# Stepwise changes to a minibinder against an HPt domain-containing protein

A lone tyrosine stood out in the target site, a mostly helical surface that also held several valines, two glycines and two acidic residues. The target was an HPt domain-containing protein from Alphaproteobacteria, and the binder was a 72-residue helical minibinder.

Target sequence: MSTGPGSGGGAVDFDHLETYCAGDMQVVTDVLVVFREQAQAWAERLADPGEGGPSEGWRDLAHTIKGAARGIGALALGEAADRAEHGAPSDLAAVRAELDAAVAEVEGYLTRIGGG

Starting binder: SERRAFLRRIRAILPERIREALATGSDDWKAELRAEFRGKASAEERELVDEPFADSSLGPLEFLIKFYRLNR

Predicted structure:
Amino acid sequence: MSTGPGSGGGAVDFDHLETYCAGDMQVVTDVLVVFREQAQAWAERLADPGEGGPSEGWRDLAHTIKGAARGIGALALGEAADRAEHGAPSDLAAVRAELDAAVAEVEGYLTRIGGG
Amino acid sequence: SERRAFLRRIRAILPERIREALATGSDDWKAELRAEFRGKASAEERELVDEPFADSSLGPLEFLIKFYRLNR
Repeated sequence: MSTGPGSGGGAVDFDHLETYCAGDMQVVTDVLVVFREQAQAWAERLADPGEGGPSEGWRDLAHTIKGAARGIGALALGEAADRAEHGAPSDLAAVRAELDAAVAEVEGYLTRIGGG
Repeated sequence: SERRAFLRRIRAILPERIREALATGSDDWKAELRAEFRGKASAEERELVDEPFADSSLGPLEFLIKFYRLNR
């Protein structure tokens, strides 16, 4: 399953994820499906960071995104989420941008391994 | 075996519970999940439930991966 270009995007380290899952592609797929489904809900919560940001709980959201990103090897997303967790609501825009990038990579990867 | 049949039932509900944990962002998800799984377990099955929870540092997706690997 090393058919992709040499990590061109870099948003998700799929080789690391596959190694962490001990090569079990069903586990890889199941985890990425959970991530993708949840990422849409997060994107909706992030879609209106607005002036003043989302209501109460945005740091908890950032913390949750950070853990999930690290779990699938989305390092840039994890870094953006960590910054937001320890920073200000204005940092959530970078989280949204990195989330979108990670989702695009996950969708492409799932299509490639699922035969589209 | 009865132990594997039990674990298959737990695996069937685990992704939904992980999605809920990710959606809420609560720190309580692990304790709540442990209590739910223990409530479904016989005395003999509780070891199978408790082992994946030993590492308190795991986030929800890391826990999902670990649970699947330990309880294949």

In the starting model, binder helix 1 placed Arg19 against target Val34 and Glu37, and Leu22 against target Gln38 and Trp42. Helix 4 contributed Leu61, Ile65, Tyr68 and Arg69. At each step, a script changed the best design so far, termed the incumbent, which was replaced only by a better variant. All structures and effects came from comparing computed complexes, and none was measured.

## 1. R69K

R69K left predicted binding about level with the incumbent and was not kept. Binder Arg69, in helix 4, had hydrogen-bonded to the backbone of target Tyr20. Lysine can also donate such a bond, but the variant could not be placed reliably enough to tell whether it did.

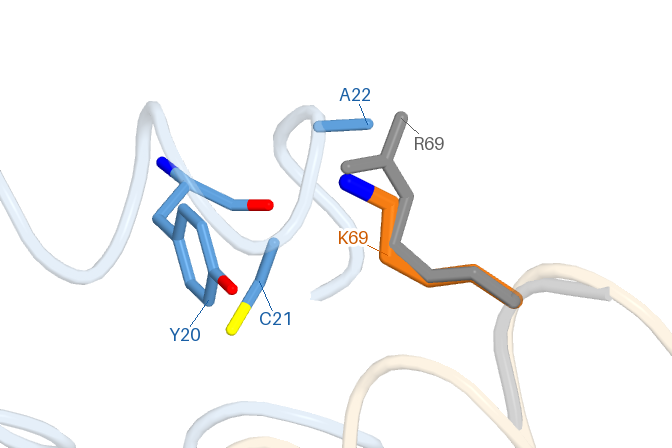
R69K laid onto the earlier pose, with the old side chain in gray, the new one in orange, and target Tyr20, Cys21 and Ala22 in blue. Dashes in these pictures mark polar contacts in a single prediction; only those that persist from model to model count as bonds in the text.

## 2. L22F and E62L

L22F with E62L seemed to hurt modelled binding, and both were dropped. Binder Leu22 had rested on target Gln38 and Trp42, its backbone hydrogen-bonding to the latter, while Glu62 in helix 4 only grazed target Gly71. No dependable pose emerged, and the added bulk could not be separated from the lost charge.

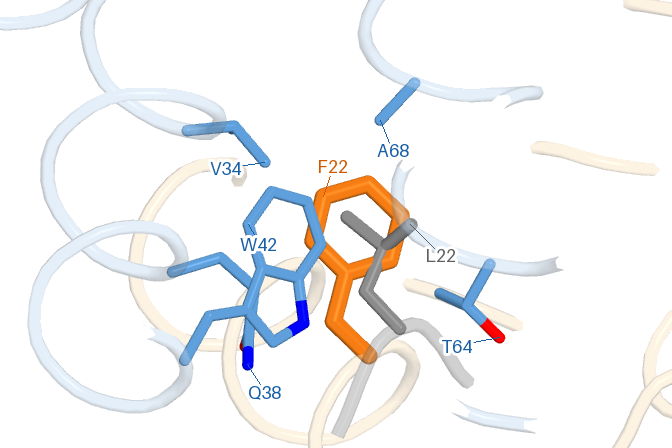
L22F laid onto the earlier pose, near target Val34, Gln38 and Trp42.

## 3. L61F

The predicted effect of L61F on binding was roughly neutral, so leucine stayed. Binder Leu61 had occupied a nonpolar patch formed by target Val34, Phe35 and Ala68. A larger, aromatic side chain brought no evident benefit, and its placement was uncertain.

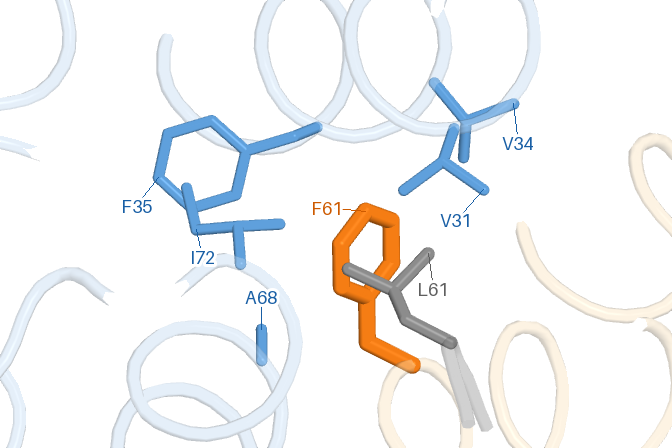
L61F among target Val34, Phe35 and Ala68.

## 4. L61T

In the L61T variant, predicted recognition of the target improved, making it the incumbent. Binder Thr61 still touched target Phe35 and Ala68, but no longer Val34. It hydrogen-bonded to the Phe35 backbone and, through both its side chain and backbone, to target Gln38. A small hydroxyl-bearing residue probably suited this mix of polar and nonpolar groups.

The pose also shifted. Binder Pro15, Ile18 and Pro60 met target Asp30, Val34 and Gln38, respectively, while binder Ile65 left target Cys21.

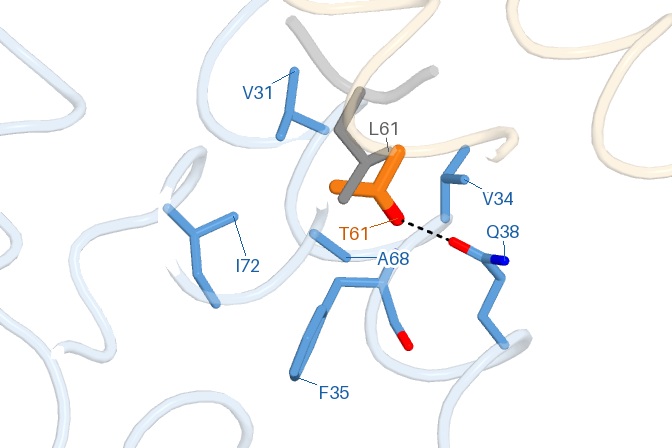
L61T among target Val34, Phe35, Gln38 and Ala68.

## 5. P15V

P15V made no clear difference to computed binding and was not adopted here. At this helix 1 position, valine lay against target Asp30 as proline had. Binder Leu22 gained contact with target Glu37, without apparent benefit.

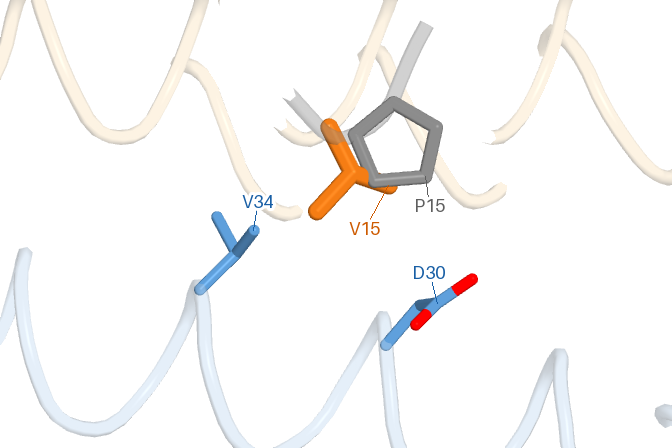
P15V beside target Asp30 and Val34.

## 6. L64I

L64I appeared to weaken predicted binding and was discarded. Binder Leu64, in helix 4, had fitted against target Asp30, Val31 and Val34. Isoleucine branches closer to the backbone and may have matched that surface less well, although the variant's pose was too uncertain to confirm this.

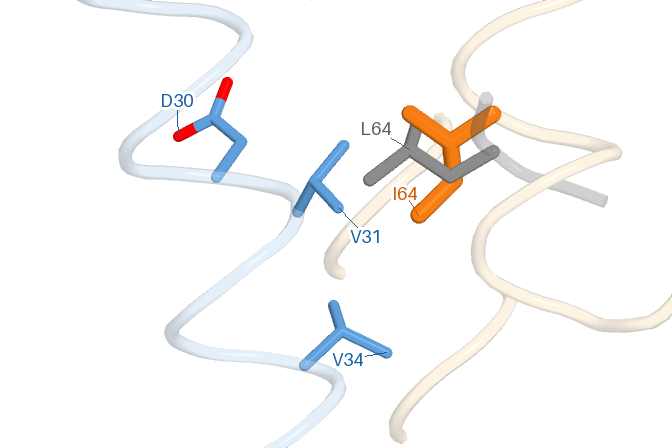
L64I beside target Asp30, Val31 and Val34.

## 7. I18F

The effect of I18F on modelled binding was detrimental, and isoleucine was retained. Binder Ile18 had reached from helix 1 to target Val34. A rigid ring may have been too bulky there, but no reliable pose was available to show it.

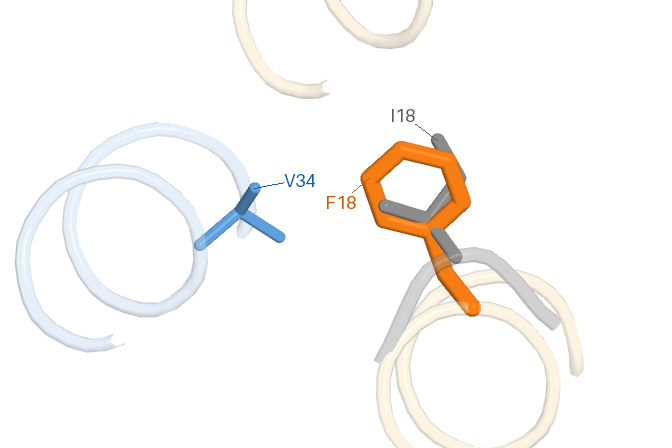
I18F beside target Val34.

## 8. P15L

In the P15L variant, predicted recognition about equalled that of the incumbent, which stayed. Binder Leu15 preserved the contact with target Asp30, and binder Arg11 gained one with target Val27. An acidic neighbor presumably offered little to a larger hydrophobic side chain.

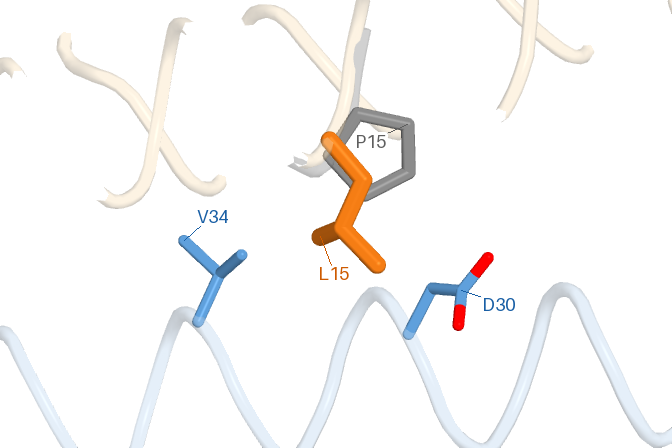
P15L beside target Asp30 and Val34.

## 9. R11H, I18F and L64I

R11H, I18F and L64I together caused a large regression in predicted binding and were rejected. Binder Arg11, in helix 1, had formed a salt bridge with target Asp24, which the shorter, mostly neutral histidine was unlikely to maintain. The other changes, both facing target Val34, had each been unfavorable alone. The pose was unresolved, as was the contribution of R11H.

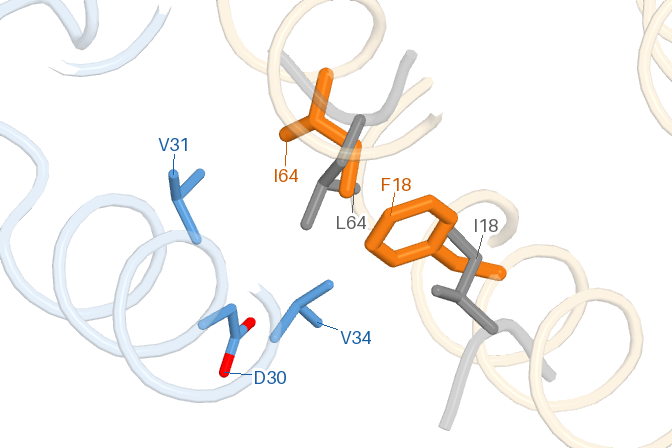
L64I and I18F near target Asp30, Val31 and Val34.

## 10. R11Y, E62L and L64Y

R11Y, E62L and L64Y seemed to hurt computed binding severely, and none was kept. They removed the binder charge paired with target Asp24, replaced the glutamate lying on target Gly67, and substituted a large ring for the leucine against target Asp30, Val31 and Val34. Any of these could have contributed, and the variant gave no trustworthy pose.

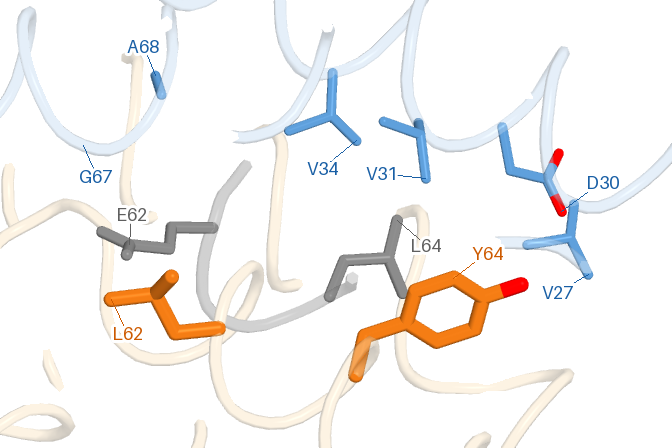
L64Y and E62L laid onto the earlier pose, near target Asp30, Val31, Val34 and Gly67.

## 11. L22I and I65L

The joint effect of L22I and I65L on predicted binding was favorable, and both were carried forward. Binder Ile22 kept the contact with target Gln38 and added Glu37. Binder Leu65 kept target Val31 and Gly71 and added Tyr20, while binder Tyr68 gained target Val31. Since both swaps preserved size and hydrophobicity, improved shape matching was the likely reason, though neither was tested alone.

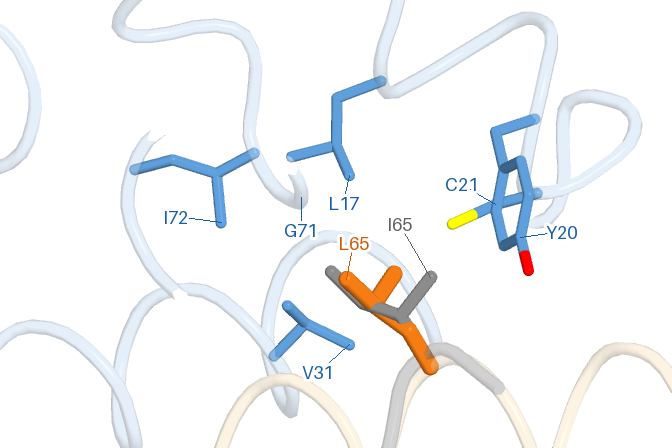
I65L among target Tyr20, Val31 and Gly71.

## 12. P15V

In this P15V variant, modelled recognition improved over the incumbent, and the change was adopted. Binder residue 15 touched target Asp30 both before and after, so the contacts did not explain the gain. The same change had been neutral in step 5, suggesting that its value depended on the intervening changes at positions 22 and 65.

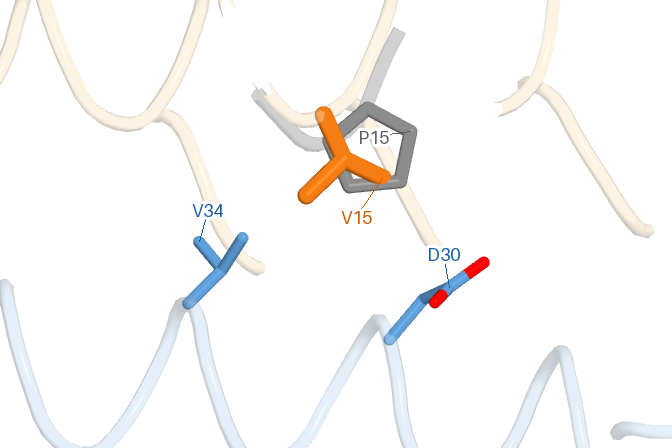
P15V with target Asp30 and Val34.

## 13. P52L, L65V and Y68F

P52L, L65V and Y68F improved on the incumbent's predicted binding and were kept together. Binder position 52, in helix 3, had no persistent target contact with either side chain. Binder Val65 held target Tyr20 and Gly71 but lost Val31, as did binder Leu64. Binder Phe68 still covered target Val27, Asp30 and Val31, without the tyrosine's hydrogen bond to Asp30.

Binder Arg69 gained a hydrogen bond to target Tyr20. That bond, or a steadier helix 3 without proline, may have outweighed the losses.

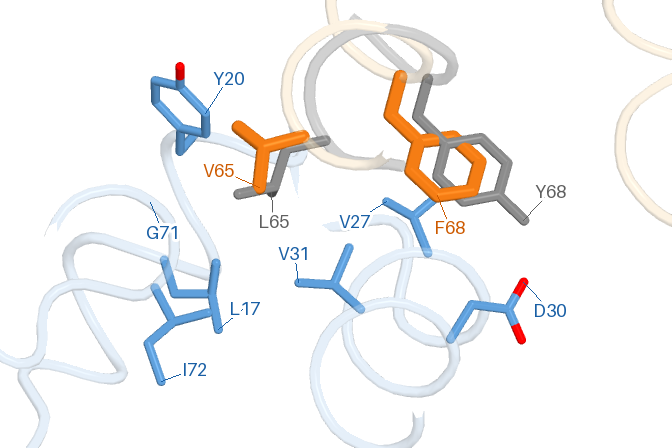
L65V and Y68F near target Tyr20, Val27, Asp30, Val31 and Gly71.

## 14. D27A and T61V

D27A with T61V appeared to weaken predicted binding greatly, and the pair was rejected. Binder loop position 27 made no lasting target contact before or after. Binder Val61 touched target Val34, Phe35 and Ala68 but lacked threonine's hydrogen bonds to Gln38, and binder Val65 lost target Tyr20. Valine resembles threonine with a methyl replacing the hydroxyl, so lost polar bonding was the likelier cause, although D27A could have affected the fold.

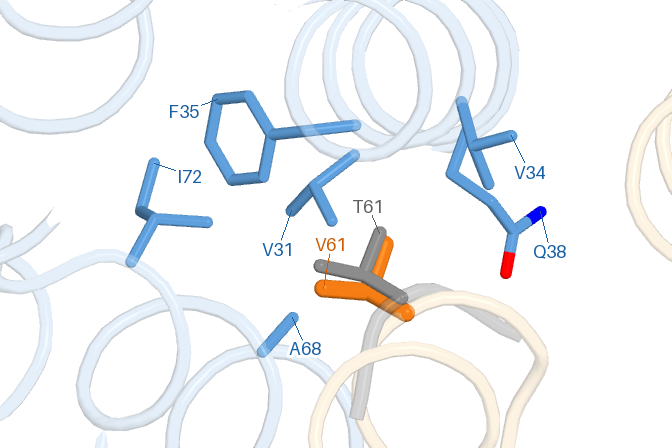
T61V among target Val34, Phe35, Gln38 and Ala68.

## 15. L48F and F68Y

The computed effect of L48F and F68Y on binding was about neutral, and the incumbent stood. Neither side chain at binder position 48, in helix 3, consistently met the target. Binder Tyr68 stayed on target Val27 and Val31 and exchanged packing against Asp30 for a hydrogen bond. Binder Leu64 gained contact with target Asp30 and Val31, with no net advantage.

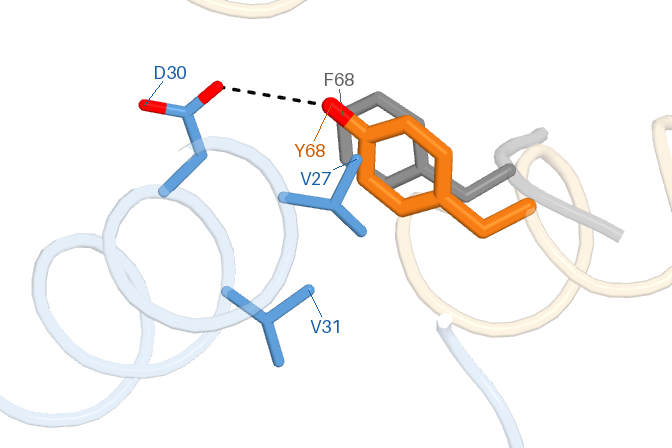
F68Y beside target Val27, Asp30 and Val31.

## 16. G59N, V65L and F68Y

In the variant combining G59N, V65L and F68Y, predicted recognition improved, and all were accepted. Binder Gly59, in the loop before helix 4, had only brushed target Thr64, whereas Asn59 lay against it and hydrogen-bonded to its backbone.

Binder Leu65 kept target Tyr20 and Gly71, regained Val31, and bonded through its own backbone to Tyr20. Binder Tyr68 kept the ring's contacts and restored the hydrogen bond to target Asp30. Binder Leu64 also recovered target Val31, while Thr61 lost its packing against target Phe35. The new amide was a plausible contributor, but was never tested alone.

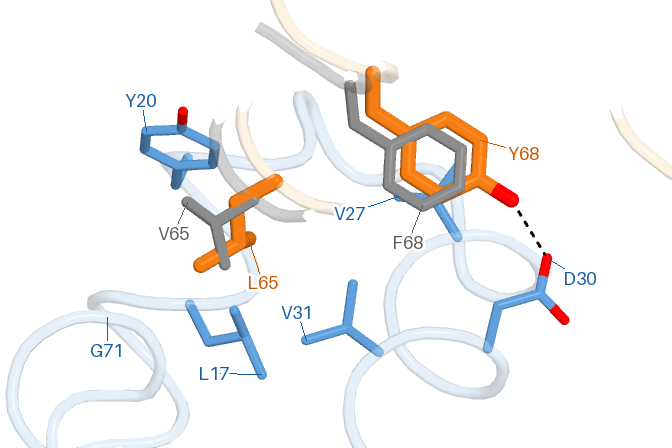
V65L and F68Y near target Tyr20, Val27, Asp30, Val31 and Gly71.

## The final design and the target's preferences

Step 16 gave the best design overall, with a confidently modelled interface and far better predicted binding than the start. Its net changes were P15V, L22I, P52L, G59N, L61T and I65L.

Final binder: SERRAFLRRIRAILVERIREAIATGSDDWKAELRAEFRGKASAEERELVDELFADSSLNPTEFLLKFYRLNR

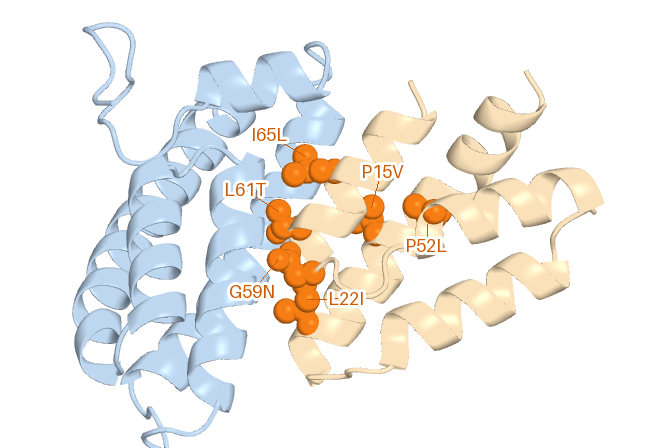
The final complex, with the target in pale blue, the binder in pale orange, and side chains that differ from the start as orange spheres.

The predictions favored a hydrophobic face on binder helix 4, bordered by hydrogen bonds. Binder Leu64 covered target Val31 and Val34, Leu65 spanned target Tyr20, Val31 and Gly71, and an aromatic ring at 68 lay over target Val27, Asp30 and Val31. Valine at 65 and phenylalanine at 68 were also accommodated in combination. Position 61 favored a small polar residue, threonine, bonded to target Gln38. On either side, binder Asn59 and Arg72 bonded to the target backbone at Thr64 and Tyr20, respectively.

On helix 1, the favored design set aliphatic Val15, Ile18 and Ile22 along the target helix from Asp30 to Gln38. Binder Arg11 and Arg19 supplied positive charges for target Asp30 and Glu37, respectively.

The predictions argued against phenylalanine at binder position 18, isoleucine at 64, and purely hydrophobic residues in place of Thr61. Tyrosine at 64, phenylalanine at 22, leucine at 62 and replacement of Arg11 were also disfavored, though only alongside other changes.